Researcher: The target is riboflavin kinase from Aromatoleum, with this sequence: MRETGTTVKLQGVVCSGLGEGTRFTTIDWVVEEFRTRLGFAPCPGTFNLRMDGARWEALRLRLLATRGIAITPRHGLCAAKCFPVRLAGRLSGALVLPDMDDYPPDKLEVIAPLPVRHTLGLADGDAVQLHVVTGWRGGLPMSPCVGAAPHPLLPDVPA

The starting minibinder is: MSEEELEEYVEEFSEVYEEYFEALQRGEDPEVIDALADELKRMRRKYRRMGILEPLKALARRKGASLGDASSGFMFLRFD

Computed backbone of the complex, before any changes:
């Protein structure tokens, strides 16, 4: 099977949530659903970005129309879908897009097998580059350290 | 509606919401968990009919509470 997806490069600004991602990622069946569907158990919590601009707006509409990796709804929780991502060219994870009408259009949430802020040295207000895979079939490779050496310039130039 | 009255609704929701979360975490009987989820849905639907859902969401965010909306990231009860 070959990877057929388009990879879209974006920038977002690190922000804080209310901590509910941490609460839900302590529930065993939630963790197992992510493990089964994504191939990794998420580190507790979600990494949150504030997104804006035309590239994000276009990508968001595409993600809403794309099937992604489905997360089964249970016990009143809504369905969600995931897309493979890479943060700062270094850390692999998944974008989680809940099926909710009032989900903020400027919000992007990521789960990963490692604590993102500590791993990448990020704090609220920092800008971070991400790559989103929109046509991926199968699971995201589950290496927390993809083979790229640390690099002062992120691959951020579109073709 | 006064902010004091809105605070009472936020507290009402928060009490049931915490019970729901604890039931999820303990792995309670699915029927018990689903009943709590249904109660939360009915409360949000009631608030919507009363025209106070958006003010309640704004107040909840200021207080660090949730009405089961997407403002807190991963949390997403489906109210349909």
């Amino acid at each position: 099977m070959r990877e057929t997806g388009t990879t879209v490069k974006l920038q977002g600004v690190v922000c804080s949530g209310l901590g509910e991602g941490t609460r839900f990622t302590t529930i065993d069946w939630v963790v197992e659903e992510f493990r089964t569907r994504l191939g990794f158990a998420p580190c507790p919590g979600t990494f949150n970005l504030r997104m804006d601009g035309a590239r994000w707006e276009a990508l968001r509409l595409r993600l809403l129309a794309t099937r992604g990796i489905a997360i089964t709804p249970r016990h009143g929780l809504c369905a969600a879908k995931c897309f493979p991502v890479r943060l700062a060219g270094r850390l692999s994870g998944a974008l989680v897009l809940p099926d909710m009408d009032d989900y903020p259009p400027d919000k992007l949430e990521v789960i990963a097998p490692l604590p993102v802020r500590h791993t990448l040295g990020l704090a609220d207000g920092d800008a971070v580059q991400l790559h989103v895979v929109t046509g991926w079939r199968g699971g995201l490779p589950m290496s927390p350290c993809v083979g790229a050496a640390p690099h002062p310039l992120l691959p951020d130039v579109p073709a | 509606m006064s902010e004091e009255e809105l605070e009472e609704y936020v507290e009402e929701f928060s009490e049931v919401y915490e019970e729901y979360f604890e039931a999820l975490q303990r792995g309670e009987d699915p029927e018990v968990i689903d009943a709590l989820a249904d109660e939360l849905k009915r409360m949000r639907r009631k608030y919507r009919r009363m025209g106070i859902l958006e003010p309640l969401k704004a107040l909840a965010r200021r207080k660090g509470a949730s009405l089961g909306d997407a403002s807190s990231g991963f949390m997403f009860l489906r109210f349909d």

Modeller: Every structure and outcome here is a computed prediction, and none comes from measurement.

Researcher: What does F21M, in the binder's first helix, do?

Modeller: It gives a better predicted binder and becomes the running best. F21 lies against target R23, F24 and I27, and methionine keeps R23 and F24. Binder Q25 gains packing and a hydrogen bond with target R23, and binder F76 reaches target Y103, although hydrogen bonds to target E20 and a salt bridge to target D99 are lost. The slimmer, flexible side chain may let the helix settle more comfortably.

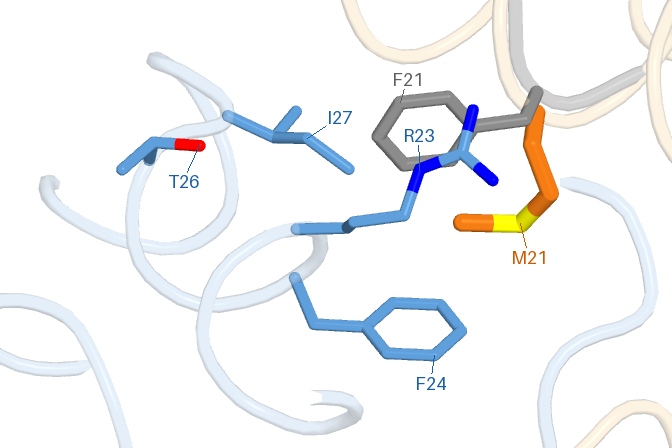
F21M near target R23, F24, T26 and I27, with the old side chain gray, the new one orange and target residues blue. These views use one predicted model apiece and draw its polar contacts as dashes; the text counts only contacts that most of the models share.

Researcher: With M21 in place, how does F74Q in the binder's C-terminal loop fare?

Modeller: Predicted affinity is lower, so F74 stays. Its ring nestles among target F24, T25, F34, T46 and E109, whereas the mutant cannot be placed reliably on the target. A polar amide is probably a poor replacement for a ring among those aromatic neighbors.

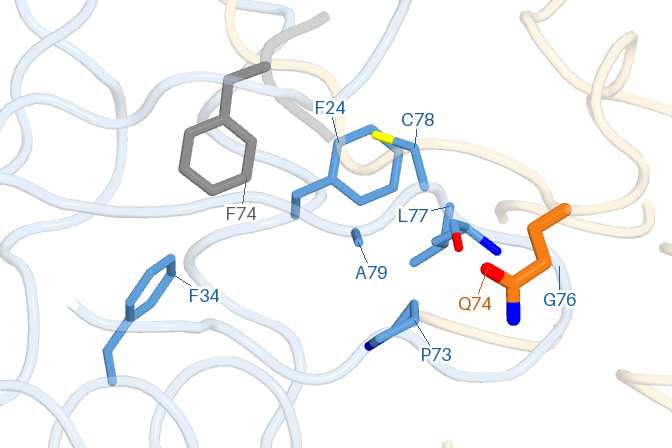
F74Q laid onto the earlier design's pose, with target residues including F24, F34, L77 and C78.

Researcher: And L77Q, further along that loop?

Modeller: It is predicted to impair binding and is set aside. Binder L77 rests against target G76, and with glutamine the binding pose becomes uncertain, leaving no new contacts to interpret. Leucine's nonpolar surface may help seat the loop.

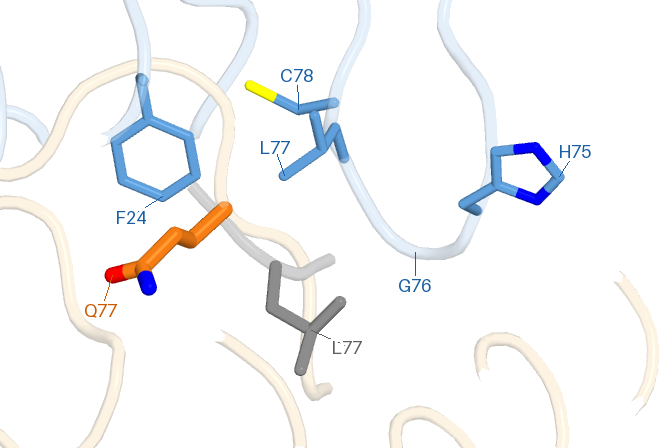
Binder L77Q with target F24, H75, G76, L77 and C78.

Researcher: What about reversing a charge in the first helix with E22K?

Modeller: Predicted affinity is about the same, and E22 is retained. Both side chains only graze target R23. Charge seems to matter little at this edge of the interface, even with an arginine nearby.

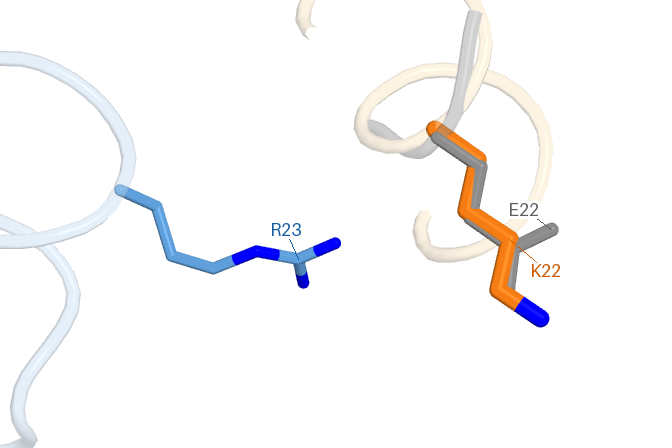
E22K beside target R23.

Researcher: S72F puts an aromatic ring in the binder's loop. What follows?

Modeller: The substitution is computed to be roughly neutral, so the running best stands. S72 brushes target E20, while phenylalanine finds no lasting partner. The pose shifts, taking binder A70 off target D102 and Y103. Binder D69 moves away from the like-charged target D102, but binder E54 approaches it, perhaps exchanging one repulsion for another.

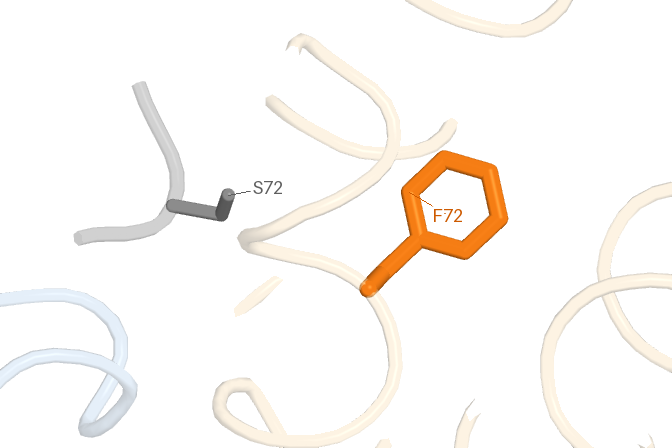
S72F with the old binder laid onto the new pose and no target residue near enough to draw.

Researcher: How does the loop take F76P?

Modeller: The modelled interface improves, and F21M/F76P is now the running best. Proline preserves the backbone hydrogen bond with target C78 and the packing against target C78, P98 and M100, giving up Y103. Binder Q25 stops packing against target R23, and target D102 loses both its salt bridge with binder K57 and its closeness to binder D69. Since proline restricts the backbone, it may hold the loop in a shape suited to pairing with the target.

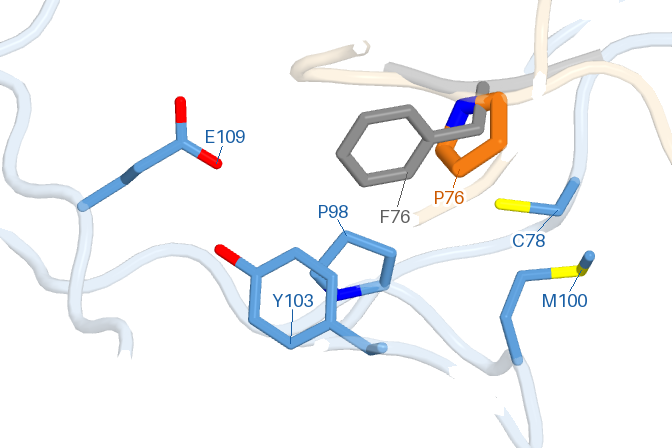
F76P among target C78, P98, M100, Y103 and E109.

Researcher: What does F74Q do on this proline-containing background?

Modeller: This mutant is a far poorer predicted binder and is dropped. Here F74 fills a pocket lined by target G21, F24, T25, F34, T46, V96, E109 and I111. Glutamine reaches only target E20 and F24, and binder P76 loses target P98. Binder Q25 regains its packing with target R23, but vacating a largely hydrophobic pocket probably costs much more.

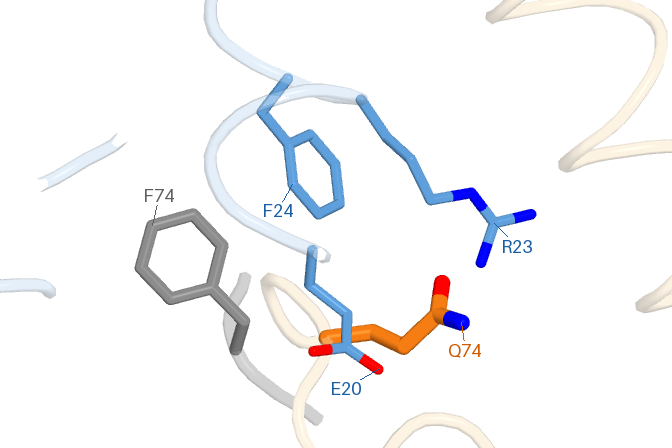
F74Q near target E20, R23 and F24, with the old binder laid onto the new pose.

Researcher: Back in the first helix, what happens with Y20T?

Modeller: The modelled interface deteriorates, so tyrosine remains. Y20 hydrogen-bonds to the backbone of target H75 and leans on target L77. Threonine makes no consistent contact with the target. It also carries a hydroxyl, but is presumably too short to deliver it to the same place.

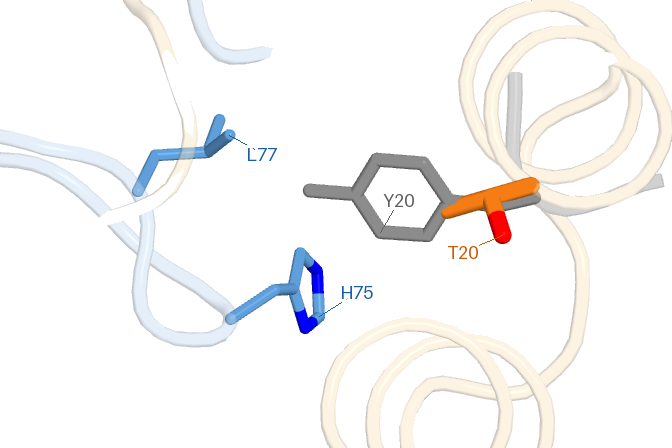
Y20T with target H75 and L77.

Researcher: And L67K, earlier in the binder's loop?

Modeller: It is computed to be unfavorable and is not carried forward. Neither leucine nor lysine steadily touches the target, so direct contacts do not explain this. The pose shifts, however: binder A70 leaves target D102 and Y103, and binder F74 leaves target G21, while binder K57 regains its salt bridge. Leucine may support the loop from within the binder.

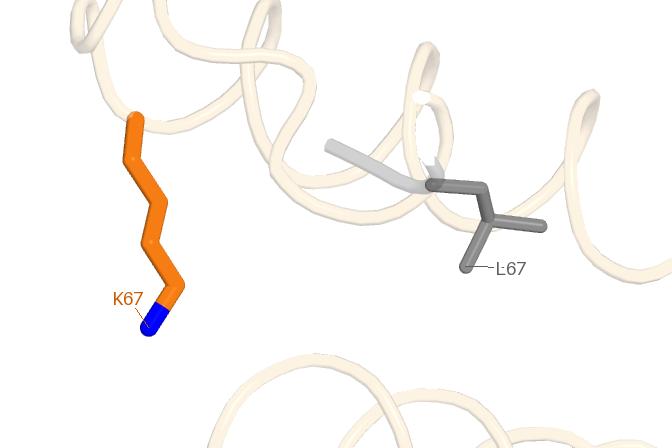
L67K with the old binder laid onto the new pose and no target residue within drawing range.

Researcher: Does K41R, in the second helix, make a difference?

Modeller: Predicted binding is essentially unchanged, and K41 is kept. Lysine lies against target G76, whereas arginine hydrogen-bonds to that residue's backbone. Binder Q25 and K57 also pick up contacts with target R23 and D102, respectively, without a net benefit. Either long, basic side chain appears adequate here.

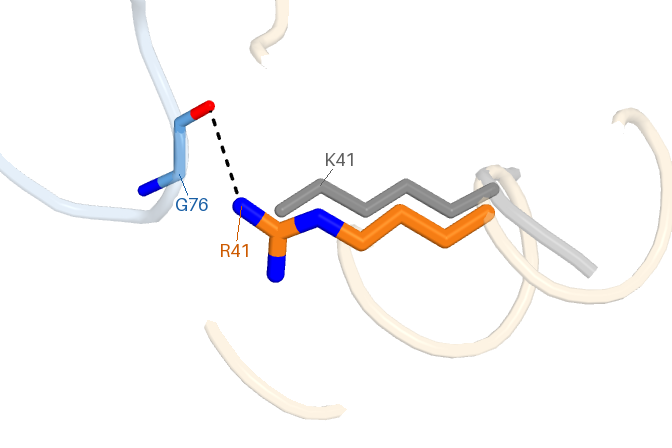
K41R next to target G76.

Researcher: What is the effect of L77H in the binder's loop?

Modeller: Predicted affinity is much lower, and leucine stays. In the running best, binder L77 touches target G76 and the target's own L77, but histidine meets target C78 instead. Although binder P30 gains target H75, binder Y20, L24 and F74 lose packing with target L77, H75 and E109, respectively. Together with L77Q, this suggests that the position needs a nonpolar side chain to keep the surrounding contacts aligned.

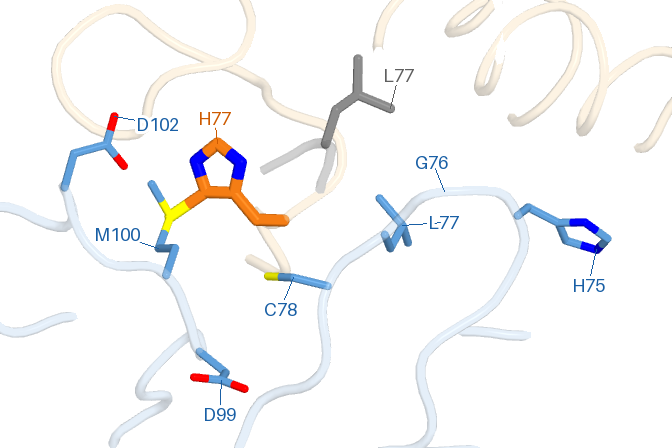
Binder L77H with target residues including H75, G76, L77 and C78.

Researcher: How about G73K in the same loop?

Modeller: It is predicted to impair binding severely, leaving the running best as it is. G73 makes only glancing contact with target E20, Y103 and E109, and the lysine mutant has no dependable pose. The nearby acids might seem to invite a positive charge, but the loop probably needs glycine's small size or backbone freedom right beside binder F74.

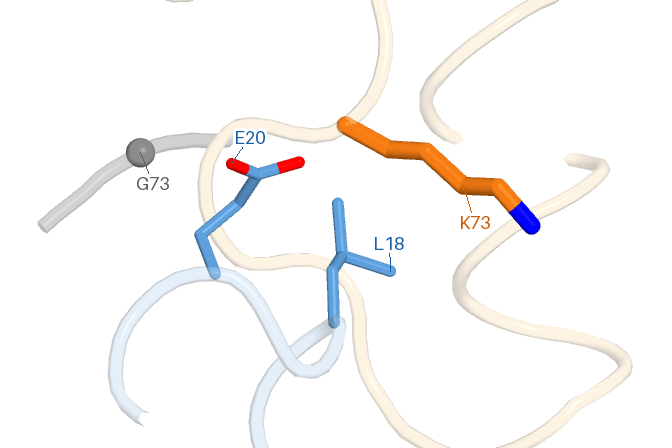
G73K laid onto the earlier design's pose, near target L18 and E20.

Researcher: What comes of L24M in the first helix?

Modeller: Predicted affinity is higher, making F21M/L24M/F76P the running best. Leucine contacts target I27 and H75. Methionine holds both and extends to target W29 and L77. Its longer, unbranched chain seems to reach further across this hydrophobic patch while remaining nonpolar.

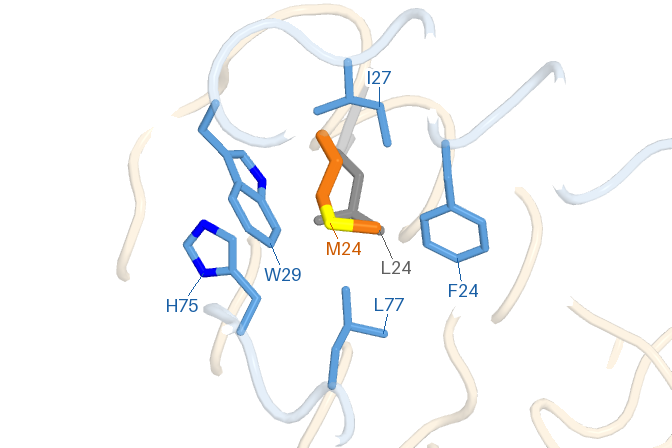
L24M among target F24, I27, W29, H75 and L77.

Researcher: F74Y adds a hydroxyl to the loop's phenylalanine. How does that compare?

Modeller: The mutant is a poorer predicted binder, so F74 is retained. Tyrosine occupies the same pocket, keeping target G21, F24, F34, T46 and V96 while trading E20 and E109 for T25 and I111. That exchange alone does not explain the decline. A plausible cost is burying a hydroxyl with no evident hydrogen-bond partner.

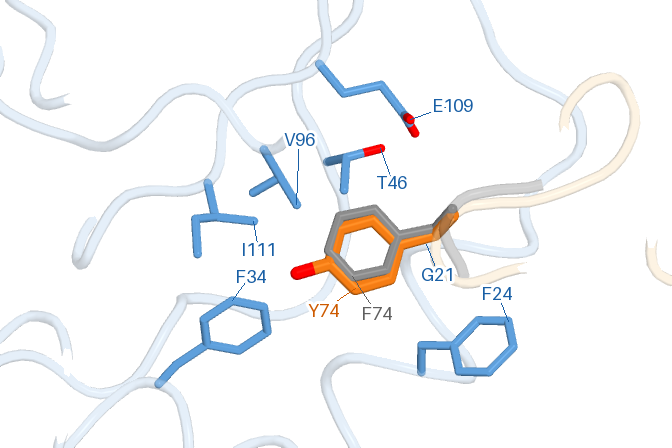
F74Y with target G21, F24, F34, T46, V96, E109 and I111.

Researcher: And F79D, near the binder's C terminus?

Modeller: It is computed to be favorable and joins the running best. F79 has no stable contact with the target, and aspartate merely skims target M100, while binder Y20 loses its packing against target L77. The contacts do not account for the gain. One possibility is that a charged side chain suits this spot better than an unpartnered hydrophobic ring.

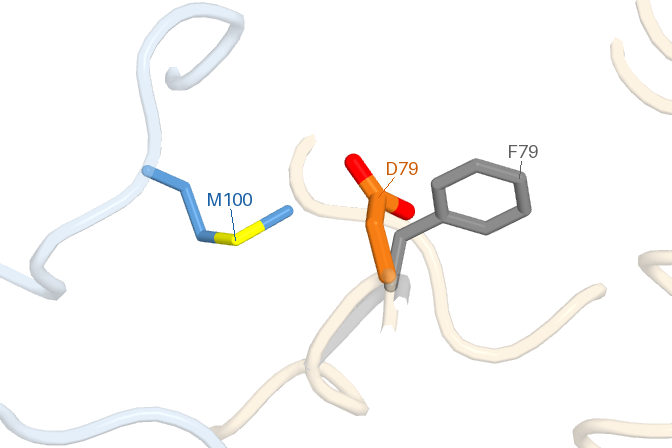
F79D near target M100.

Researcher: What does K57I do in the third helix?

Modeller: The modelled interface is about as good as before, and lysine stays. K57 is only marginally in touch with target D102, and isoleucine has no persistent partner. Binder M24, Q25 and S66 gain packing with target L77, T26 and E20, respectively, to no clear effect. The K57 salt bridge comes and goes across these mutants and seems dispensable.

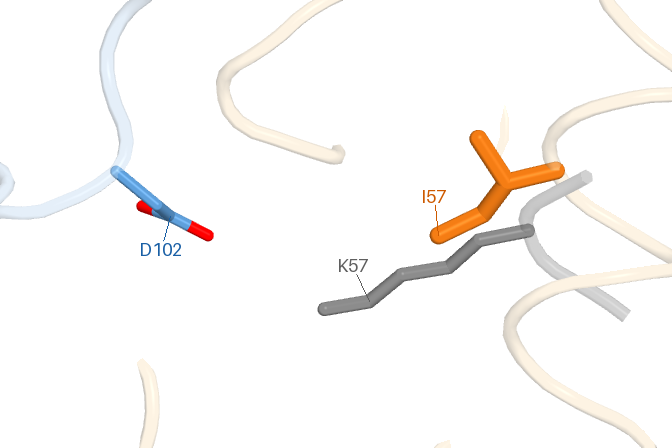
K57I with target D102.

Researcher: What about removing a charge from the first helix with E22Q?

Modeller: Predicted affinity holds level, so the substitution is not adopted. Glutamine, like glutamate, sits just within reach of target R23. Acidic, basic and neutral side chains all fare similarly here, suggesting that the position contributes little.

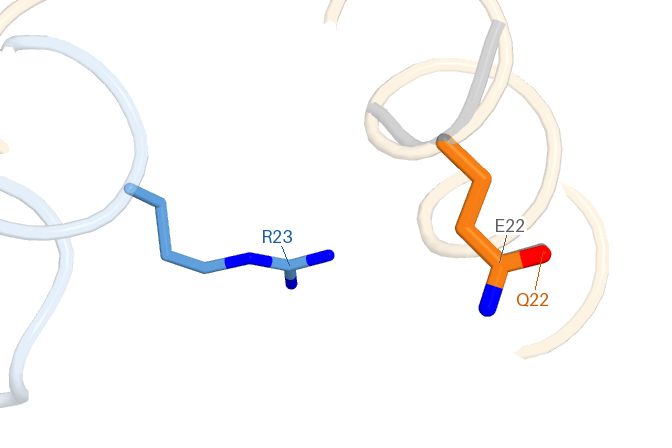
E22Q beside target R23.

Researcher: Which design ranks highest overall?

Modeller: F21M/L24M/F76P/F79D, a far better predicted binder than the start, with a confidently modelled interface. Its sequence is: MSEEELEEYVEEFSEVYEEYMEAMQRGEDPEVIDALADELKRMRRKYRRMGILEPLKALARRKGASLGDASSGFMPLRDD

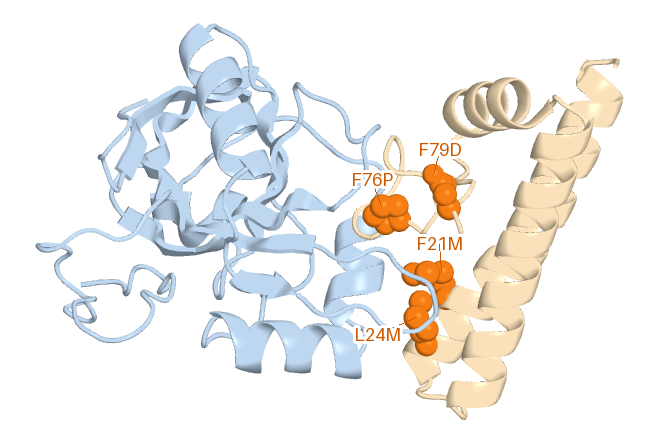
The whole final complex, with the target pale blue, the binder pale orange and the side chains of F21M/L24M/F76P/F79D as orange spheres.

Researcher: What does this target want from a binder?

Modeller: The predictions favor a loop that fills the hydrophobic pocket and pairs with the target's backbone. Binder position 74 prefers phenylalanine, set among target F24, F34, V96 and I111, with glycine before it. Proline is favored over phenylalanine at 76, bonding through its backbone to target C78, and leucine is preferred at 77. Binder A70 and M75 add packing, and binder R78 makes a backbone hydrogen bond with target G76, though no substitution tests these three.

On the binder's first helix, the predictions favor flexible, nonpolar methionines at 21 and 24, covering target R23, F24, I27 and W29, and a tyrosine at 20 that reaches the backbone of target H75. Binder Y17, E18 and D34, also unvaried, supply polar contacts to target E20, R23 and H75, respectively. Away from the main contacts, leucine is preferred to lysine at binder position 67, and aspartate to phenylalanine at 79, while 22, 41, 57 and 72 tolerate the substitutions tried.

The changes to avoid, by these predictions, are polar groups at binder positions 74 and 77, even a single added hydroxyl at 74, a short side chain at 20, and lysine in place of G73 or L67.